Target, a SpoVG family protein from unclassified Candidatus Peregrinibacteria: MTDFQISDVRIIPVHPNGGLVAFASCIINRKLYLSSIAIHKKLDGSGLRLTYPTKKGSGKDFTIFHPLEPSLSKTMEEAVFAEYQRLYD

Starting nanobody: QVQLVESGGGLVQAGGSLRLSCAASGFSVSGQSAYWYRQAPGKEREWVAAIKGRSGRTRYADSVKGRFTISRDNAKNTVYLQMNSLKPEDTAVYYCNVLVTTGKGTVNSYWGQGTQVTVSA

Backbone model:
Amino acid sequence: MTDFQISDVRIIPVHPNGGLVAFASCIINRKLYLSSIAIHKKLDGSGLRLTYPTKKGSGKDFTIFHPLEPSLSKTMEEAVFAEYQRLYD
Amino acid sequence: QVQLVESGGGLVQAGGSLRLSCAASGFSVSGQSAYWYRQAPGKEREWVAAIKGRSGRTRYADSVKGRFTISRDNAKNTVYLQMNSLKPEDTAVYYCNVLVTTGKGTVNSYWGQGTQVTVSA
């Protein structure tokens, strides 16, 4: 069956501003490096969420990349949040 | 060596119930996040239910809330999906997905082969 592997997660903390607490990078399937993934604390205190890097266009922001499949999104969250919590909880 | 095997699918009349099983081998489901997805003919695979890591917190898609229950039996190394009050729109192949953390920021995603659920009117 198709497998996703997320590895080599690195966390770069920032001075908290609103909900933003850190940026992350990772490798997908040992073949694709992604960086500038933002880690936010949810305002209601219920946990963490990810946002993906954007570029300003005419009048709107556009993502540079984002996962298309919910399963990949969940796998990236699991890996990034586990590493963040290991380092900063 | 890692394997997920779904079972428990079949044909059932609307309003009926089924329990799907996802038996894992080669790793322990204890402390791992697990998910159920489904895919109907001609549609994209969609998320149905999740049971998170050590906390065991569960989450559900709006379309199945109150009808489906995900659970995990660590002694049997198995994840379950109890499906009650089934509707024809629940007809799909159901897939088990387990995220296995192997340390140092590495997570592997494993899938079963799927089990067919058909709900007749």

The site consisted of a target strand, Asp3 to Ser7, and a helix running from about Pro70 to Arg86. The nanobody's CDR3 paired with the strand backbone to backbone, while CDR1, CDR2 and framework side chains met the helix. Numbering is sequential along each chain and follows no antibody scheme. All structures and outcomes here were computed from models of the interface, not measured.

Trial 1 made Ser109→Tyr in CDR3, where the serine lay against target Phe4 and formed a backbone hydrogen bond with it. The model expected weaker binding than for the parent, the best design so far. It found no reliable pose, perhaps because a ring was too bulky beside the paired strands.

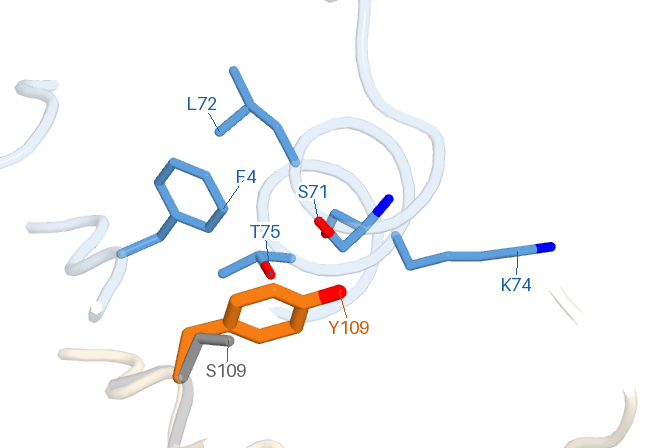
Ser109→Tyr laid onto the parent's pose near target Phe4 and Thr75, with the old side chain gray, the new one orange and target residues blue. In every panel, a dashed line is a polar contact in that particular model; the text follows the consensus of the predictions, so the two can differ.

Trial 2 combined Leu99→Tyr + Gly105→Tyr + Asn108→Tyr in CDR3. Leu99 had rested on target Thr75 and Glu78, Gly105 had grazed Ile6 through Val9, Ala79 and Glu83, and Asn108 had hydrogen-bonded to Gln5. The predicted interface became weaker. The pose was uncertain, and although three added rings may have crowded the loop, none could be singled out.

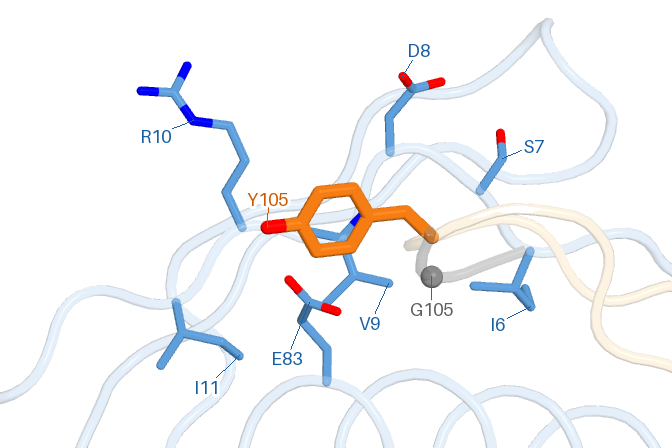
Gly105→Tyr laid onto the parent's pose near target Asp8, Val9 and Glu83.

Trial 3 made Ser109→Lys, again at the serine paired with target Phe4. Predicted binding deteriorated. No dependable pose emerged, and with a flexible chain faring like a ring, size seemed the likely problem.

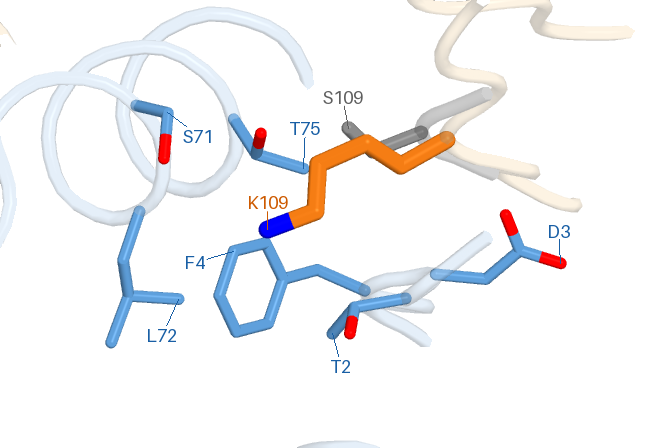
Ser109→Lys laid onto the parent's pose near target Phe4 and Thr75.

Trial 4 made Gly105→Asp, at the glycine that skimmed the target's strand and Glu83. The computed verdict was unfavorable. The model could not place the variant with confidence. There may have been little room for a side chain, especially an acidic one near target Asp8 and Glu83.

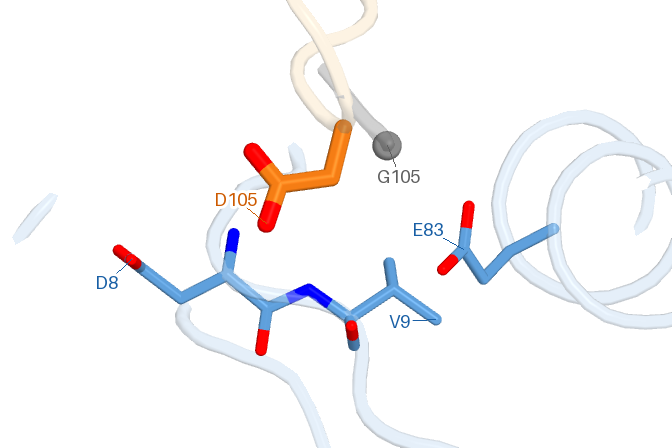
Gly105→Asp with target Asp8, Val9 and Glu83.

Trial 5 made Tyr35→Arg in CDR1, where the ring had leaned on target Lys74. The model expected diminished binding. It gave no firm pose, possibly because a flat packing surface had been traded for a positive charge beside the lysine.

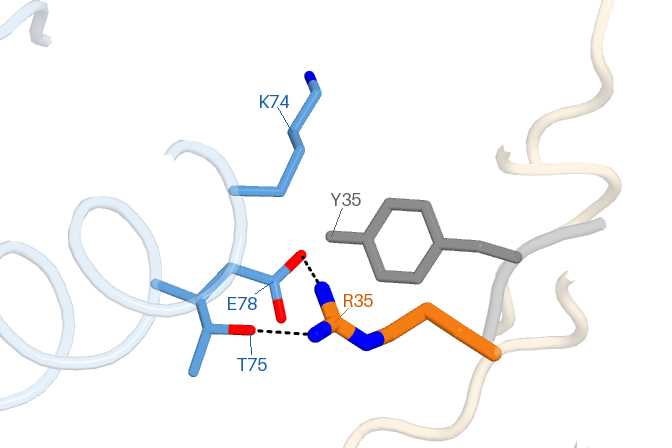
Tyr35→Arg with target Lys74, Thr75 and Glu78.

Trial 6 made Tyr35→Gln at the same contact with target Lys74. The modelled interface weakened. The pose was again unreliable, and since glutamine is neutral, loss of the ring was the simpler explanation for both results.

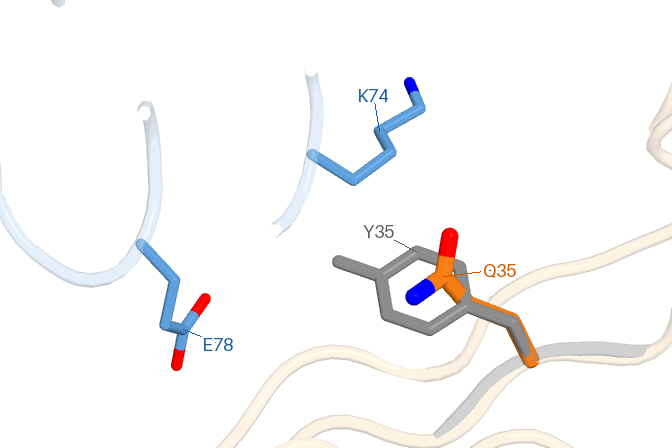
Tyr35→Gln laid onto the parent's pose near target Lys74 and Glu78.

Trial 7 combined Val107→Tyr + Asn108→Ile in CDR3. Val107 had paired with the backbone of target Ile6 and touched Thr75, Glu78 and Ala79, while Asn108 had bonded to Gln5. Predicted binding improved greatly, and this variant became the parent.

Tyr107 kept the Ile6 pairing, settled against target Val9, Ala79, Ala82 and Glu83, and hydrogen-bonded to the side chain and backbone of Glu83. Ile108 only brushed Phe4 and Gln5. The pose shifted: binder Tyr35 moved from Lys74 to Glu78, Tyr37 gained contacts with both while losing its packing on Ser71, and Ser33 lost its bond to Glu78. Tyrosine plausibly suited the nonpolar patch between strand and helix, with its acidic rim, but the two mutations were not tested apart.

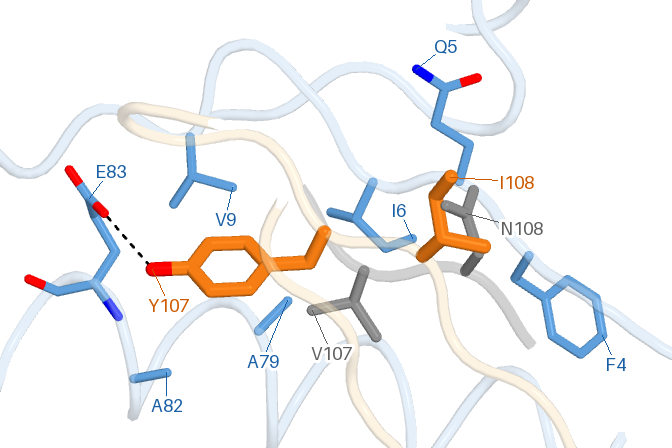
Val107→Tyr + Asn108→Ile with target Gln5, Ile6, Val9, Ala79, Ala82 and Glu83.

Trial 8 combined Tyr35→Trp + Tyr107→Leu, replacing the ring on target Glu78 and the ring between Val9 and Glu83. The computed verdict was strongly unfavorable. No reliable pose remained. Leucine could not reproduce the side-chain hydrogen bonds, and tryptophan may have been too large.

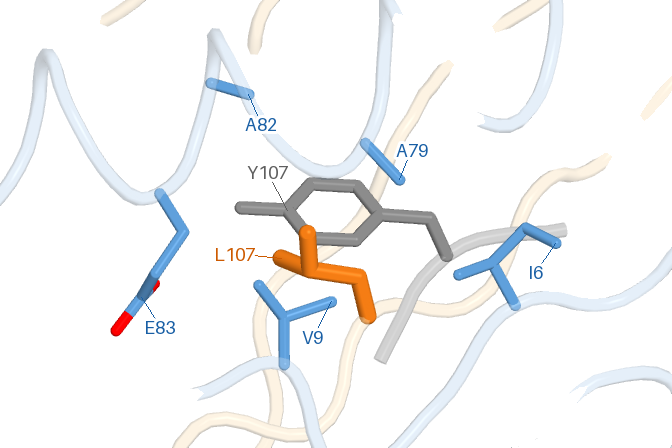
Tyr107→Leu with target Val9, Ala79, Ala82 and Glu83.

Trial 9 made Lys104→Ala in CDR3, where the lysine had only grazed target Arg86. The model expected reduced binding. Alanine touched Arg86 just as lightly. Elsewhere, binder Arg45 lost a hydrogen bond to target Ser71, and binder Arg59 gained one to the backbone of target Ser46. The local contacts did not explain the result.

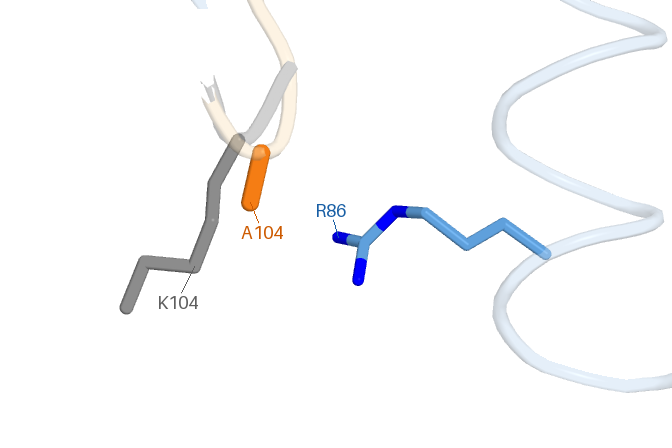
Lys104→Ala with target Arg86.

Trial 10 made Lys104→Pro at the same marginal contact with target Arg86. The predicted interface became stronger, and the mutation was kept. Proline made only faint contact with Glu83 and Arg86. Since alanine had also removed the charge without helping, a stiffer loop was the likelier reason.

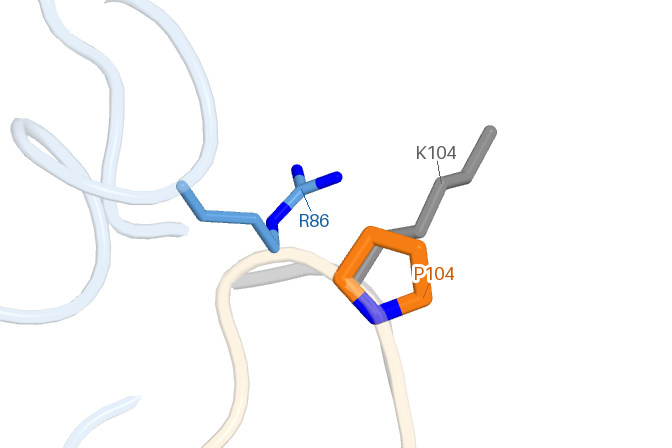
Lys104→Pro with target Arg86.

Trial 11 made Thr101→Tyr, at a CDR3 position with no consistent target contact. Predicted binding improved, giving a new parent. The ring reached target Arg86, probably extending the interface through the favorable packing of aromatics against arginine.

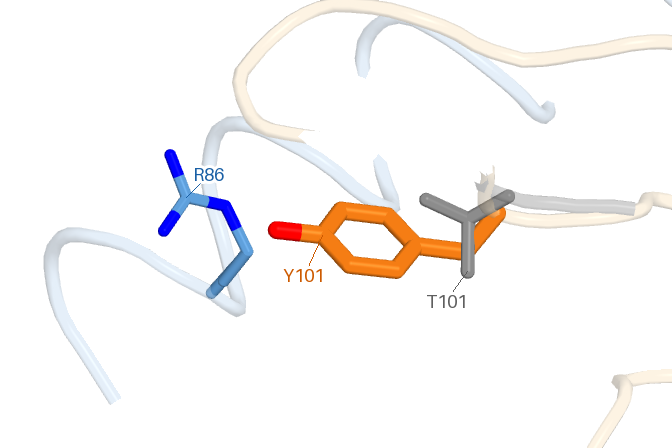
Thr101→Tyr with target Arg86.

Trial 12 made Tyr107→Thr, replacing the ring that lay on target Val9, Ala79 and Ala82 and bonded to Glu83. The computed verdict was strongly unfavorable. The model found no secure pose. Threonine has a hydroxyl too, but was presumably too short to cover the patch or reach Glu83.

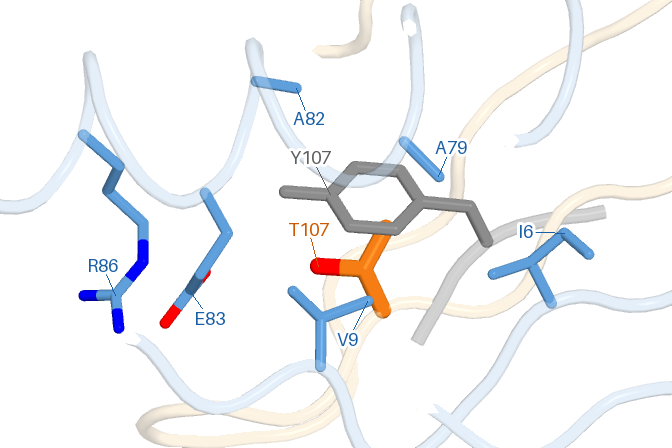
Tyr107→Thr with target Val9, Ala79, Ala82 and Glu83.

Trial 13 combined Ser28→Thr + Tyr107→Val + Ser109→Phe. Ser28 in CDR1 had no lasting contact, Tyr107 spanned target Val9 to Glu83, and Ser109 by then hydrogen-bonded to Thr75 as well as Phe4. The model expected much weaker binding. The pose was uncertain. Shrinking 107 and enlarging 109 had each been unfavorable alone, so both may have contributed.

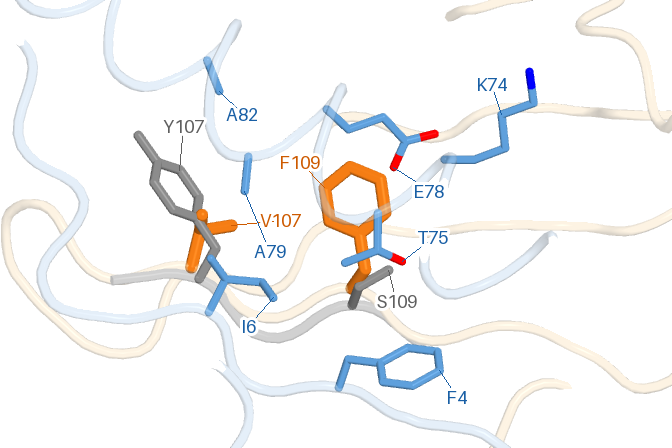
Tyr107→Val + Ser109→Phe laid onto the parent's pose near target Phe4, Thr75, Ala79 and Ala82.

Trial 14 combined Gly105→Val + Tyr107→Phe. In this parent, the backbone of Gly105 bonded to target Asp8, Val9 and Glu83, and Tyr107 also bonded to Glu83. The modelled interface became far weaker. There was no dependable pose, and the cause could have been crowding by valine, the missing hydroxyl, or both.

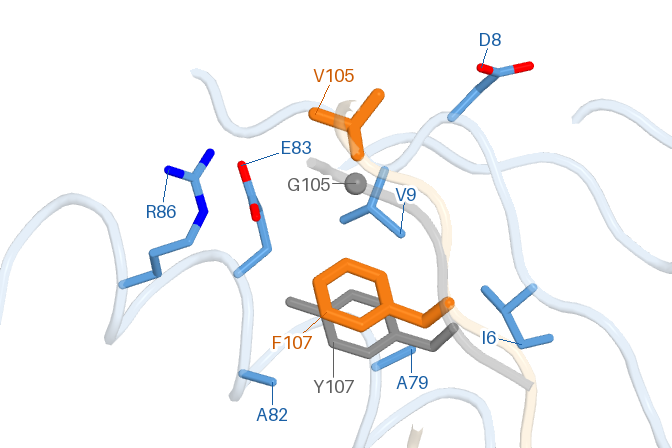
Gly105→Val + Tyr107→Phe with target Asp8, Val9 and Glu83.

Trial 15 combined Ser28→Thr + Thr106→Asn + Tyr110→His. Ser28 made no regular contact, Thr106 rested on target Ser7, and Tyr110 on Asp3. Predicted binding improved, and all three were carried forward. Asn106 and His110 kept that packing and added hydrogen bonds to the Asp8 backbone and to Asp3, respectively, while Thr28 still made no steady contact. Binder Pro104 closed onto Arg86, and binder Val2 left target Met1. The new bonds plausibly suited the polar strand, though no mutation was isolated.

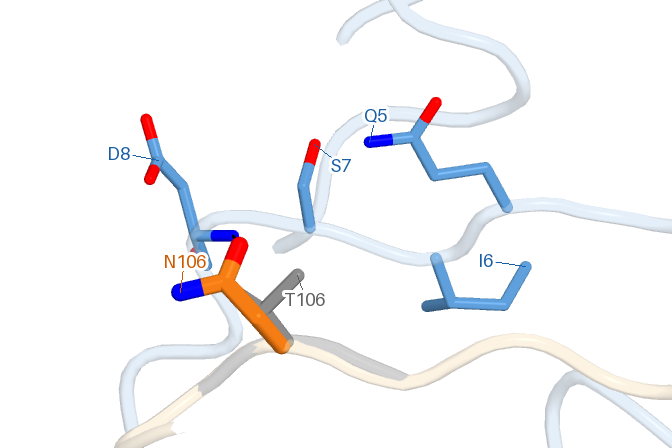
Thr106→Asn with target Ser7 and Asp8.

Trial 16 combined Leu99→Ser + Tyr101→Asp, at residues lying on target Glu78 and Arg86, respectively. The computed verdict was strongly unfavorable. The variant could not be placed reliably. Aspartate might pair with arginine, but any such benefit apparently did not offset the loss of two packing surfaces.

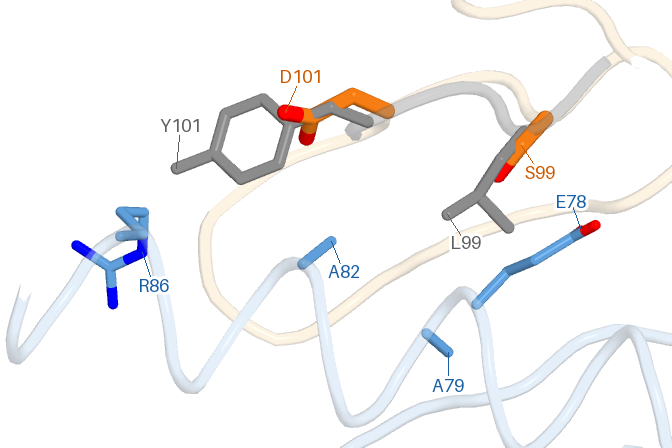
Leu99→Ser + Tyr101→Asp with target Glu78 and Arg86.

Trial 17 combined Tyr101→Phe + Ser109→Gln. Tyr101 lay on target Arg86, and Ser109 bonded to Phe4 and Thr75. The model expected greatly diminished binding. Both new residues kept those contacts, so the mutated positions offered no direct explanation. Elsewhere, binder Arg45 lost target Pro70 and Ser71, and Tyr37 lost its packing on Glu78, while Trp47, Ile108 and Trp111 gained contacts. A longer side chain at 109 may have nudged the framework out of place.

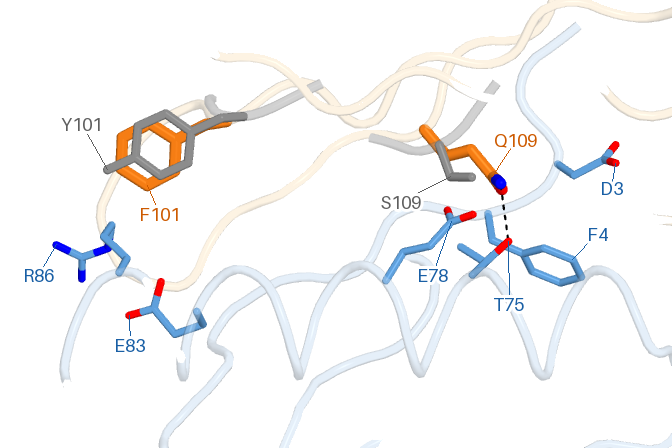
Tyr101→Phe + Ser109→Gln with target Phe4, Thr75 and Arg86.

The best design came from trial 15 and carried Ser28→Thr + Thr101→Tyr + Lys104→Pro + Thr106→Asn + Val107→Tyr + Asn108→Ile + Tyr110→His. It had a confidently modelled interface and far better predicted binding than the start.

Its sequence was: QVQLVESGGGLVQAGGSLRLSCAASGFTVSGQSAYWYRQAPGKEREWVAAIKGRSGRTRYADSVKGRFTISRDNAKNTVYLQMNSLKPEDTAVYYCNVLVYTGPGNYISHWGQGTQVTVSA

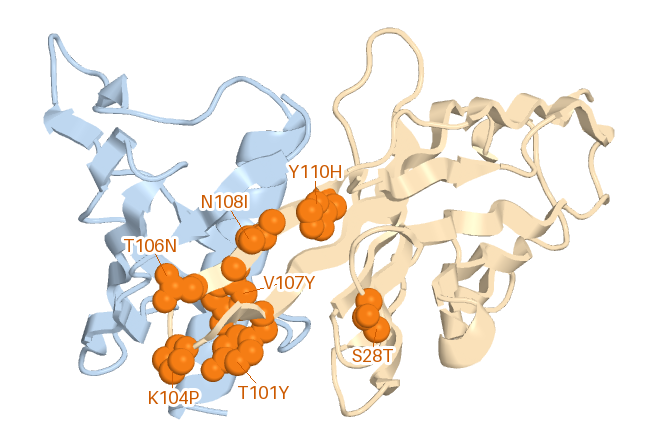
The whole final complex, with the target pale blue, the binder pale orange and side chains that differ from the start as orange spheres.

Overall, the predictions favored a CDR3 that paired with the target's strand through the backbones of binder positions 105, 107 and 109. They favored tyrosine at 107, covering target Val9, Ala79 and Ala82 and bonding to Glu83, flanked by glycine at 105 and a small serine at 109. Near target Arg86 they preferred tyrosine at 101 and proline at 104. Asn106 and His110, tested only as part of a group, supplied hydrogen bonds along the strand. Binder Tyr35, Tyr37 and Leu99 lay on target Glu78, while Arg45 and Trp111 held the start of the helix and Lys52 formed a salt bridge with Asp89.

The changes to avoid, by these predictions, were adding a side chain at 105, enlarging 109, and replacing the tyrosine at 35 or 107. Every variant that replaced Leu99 also fared worse, though always in company with other mutations.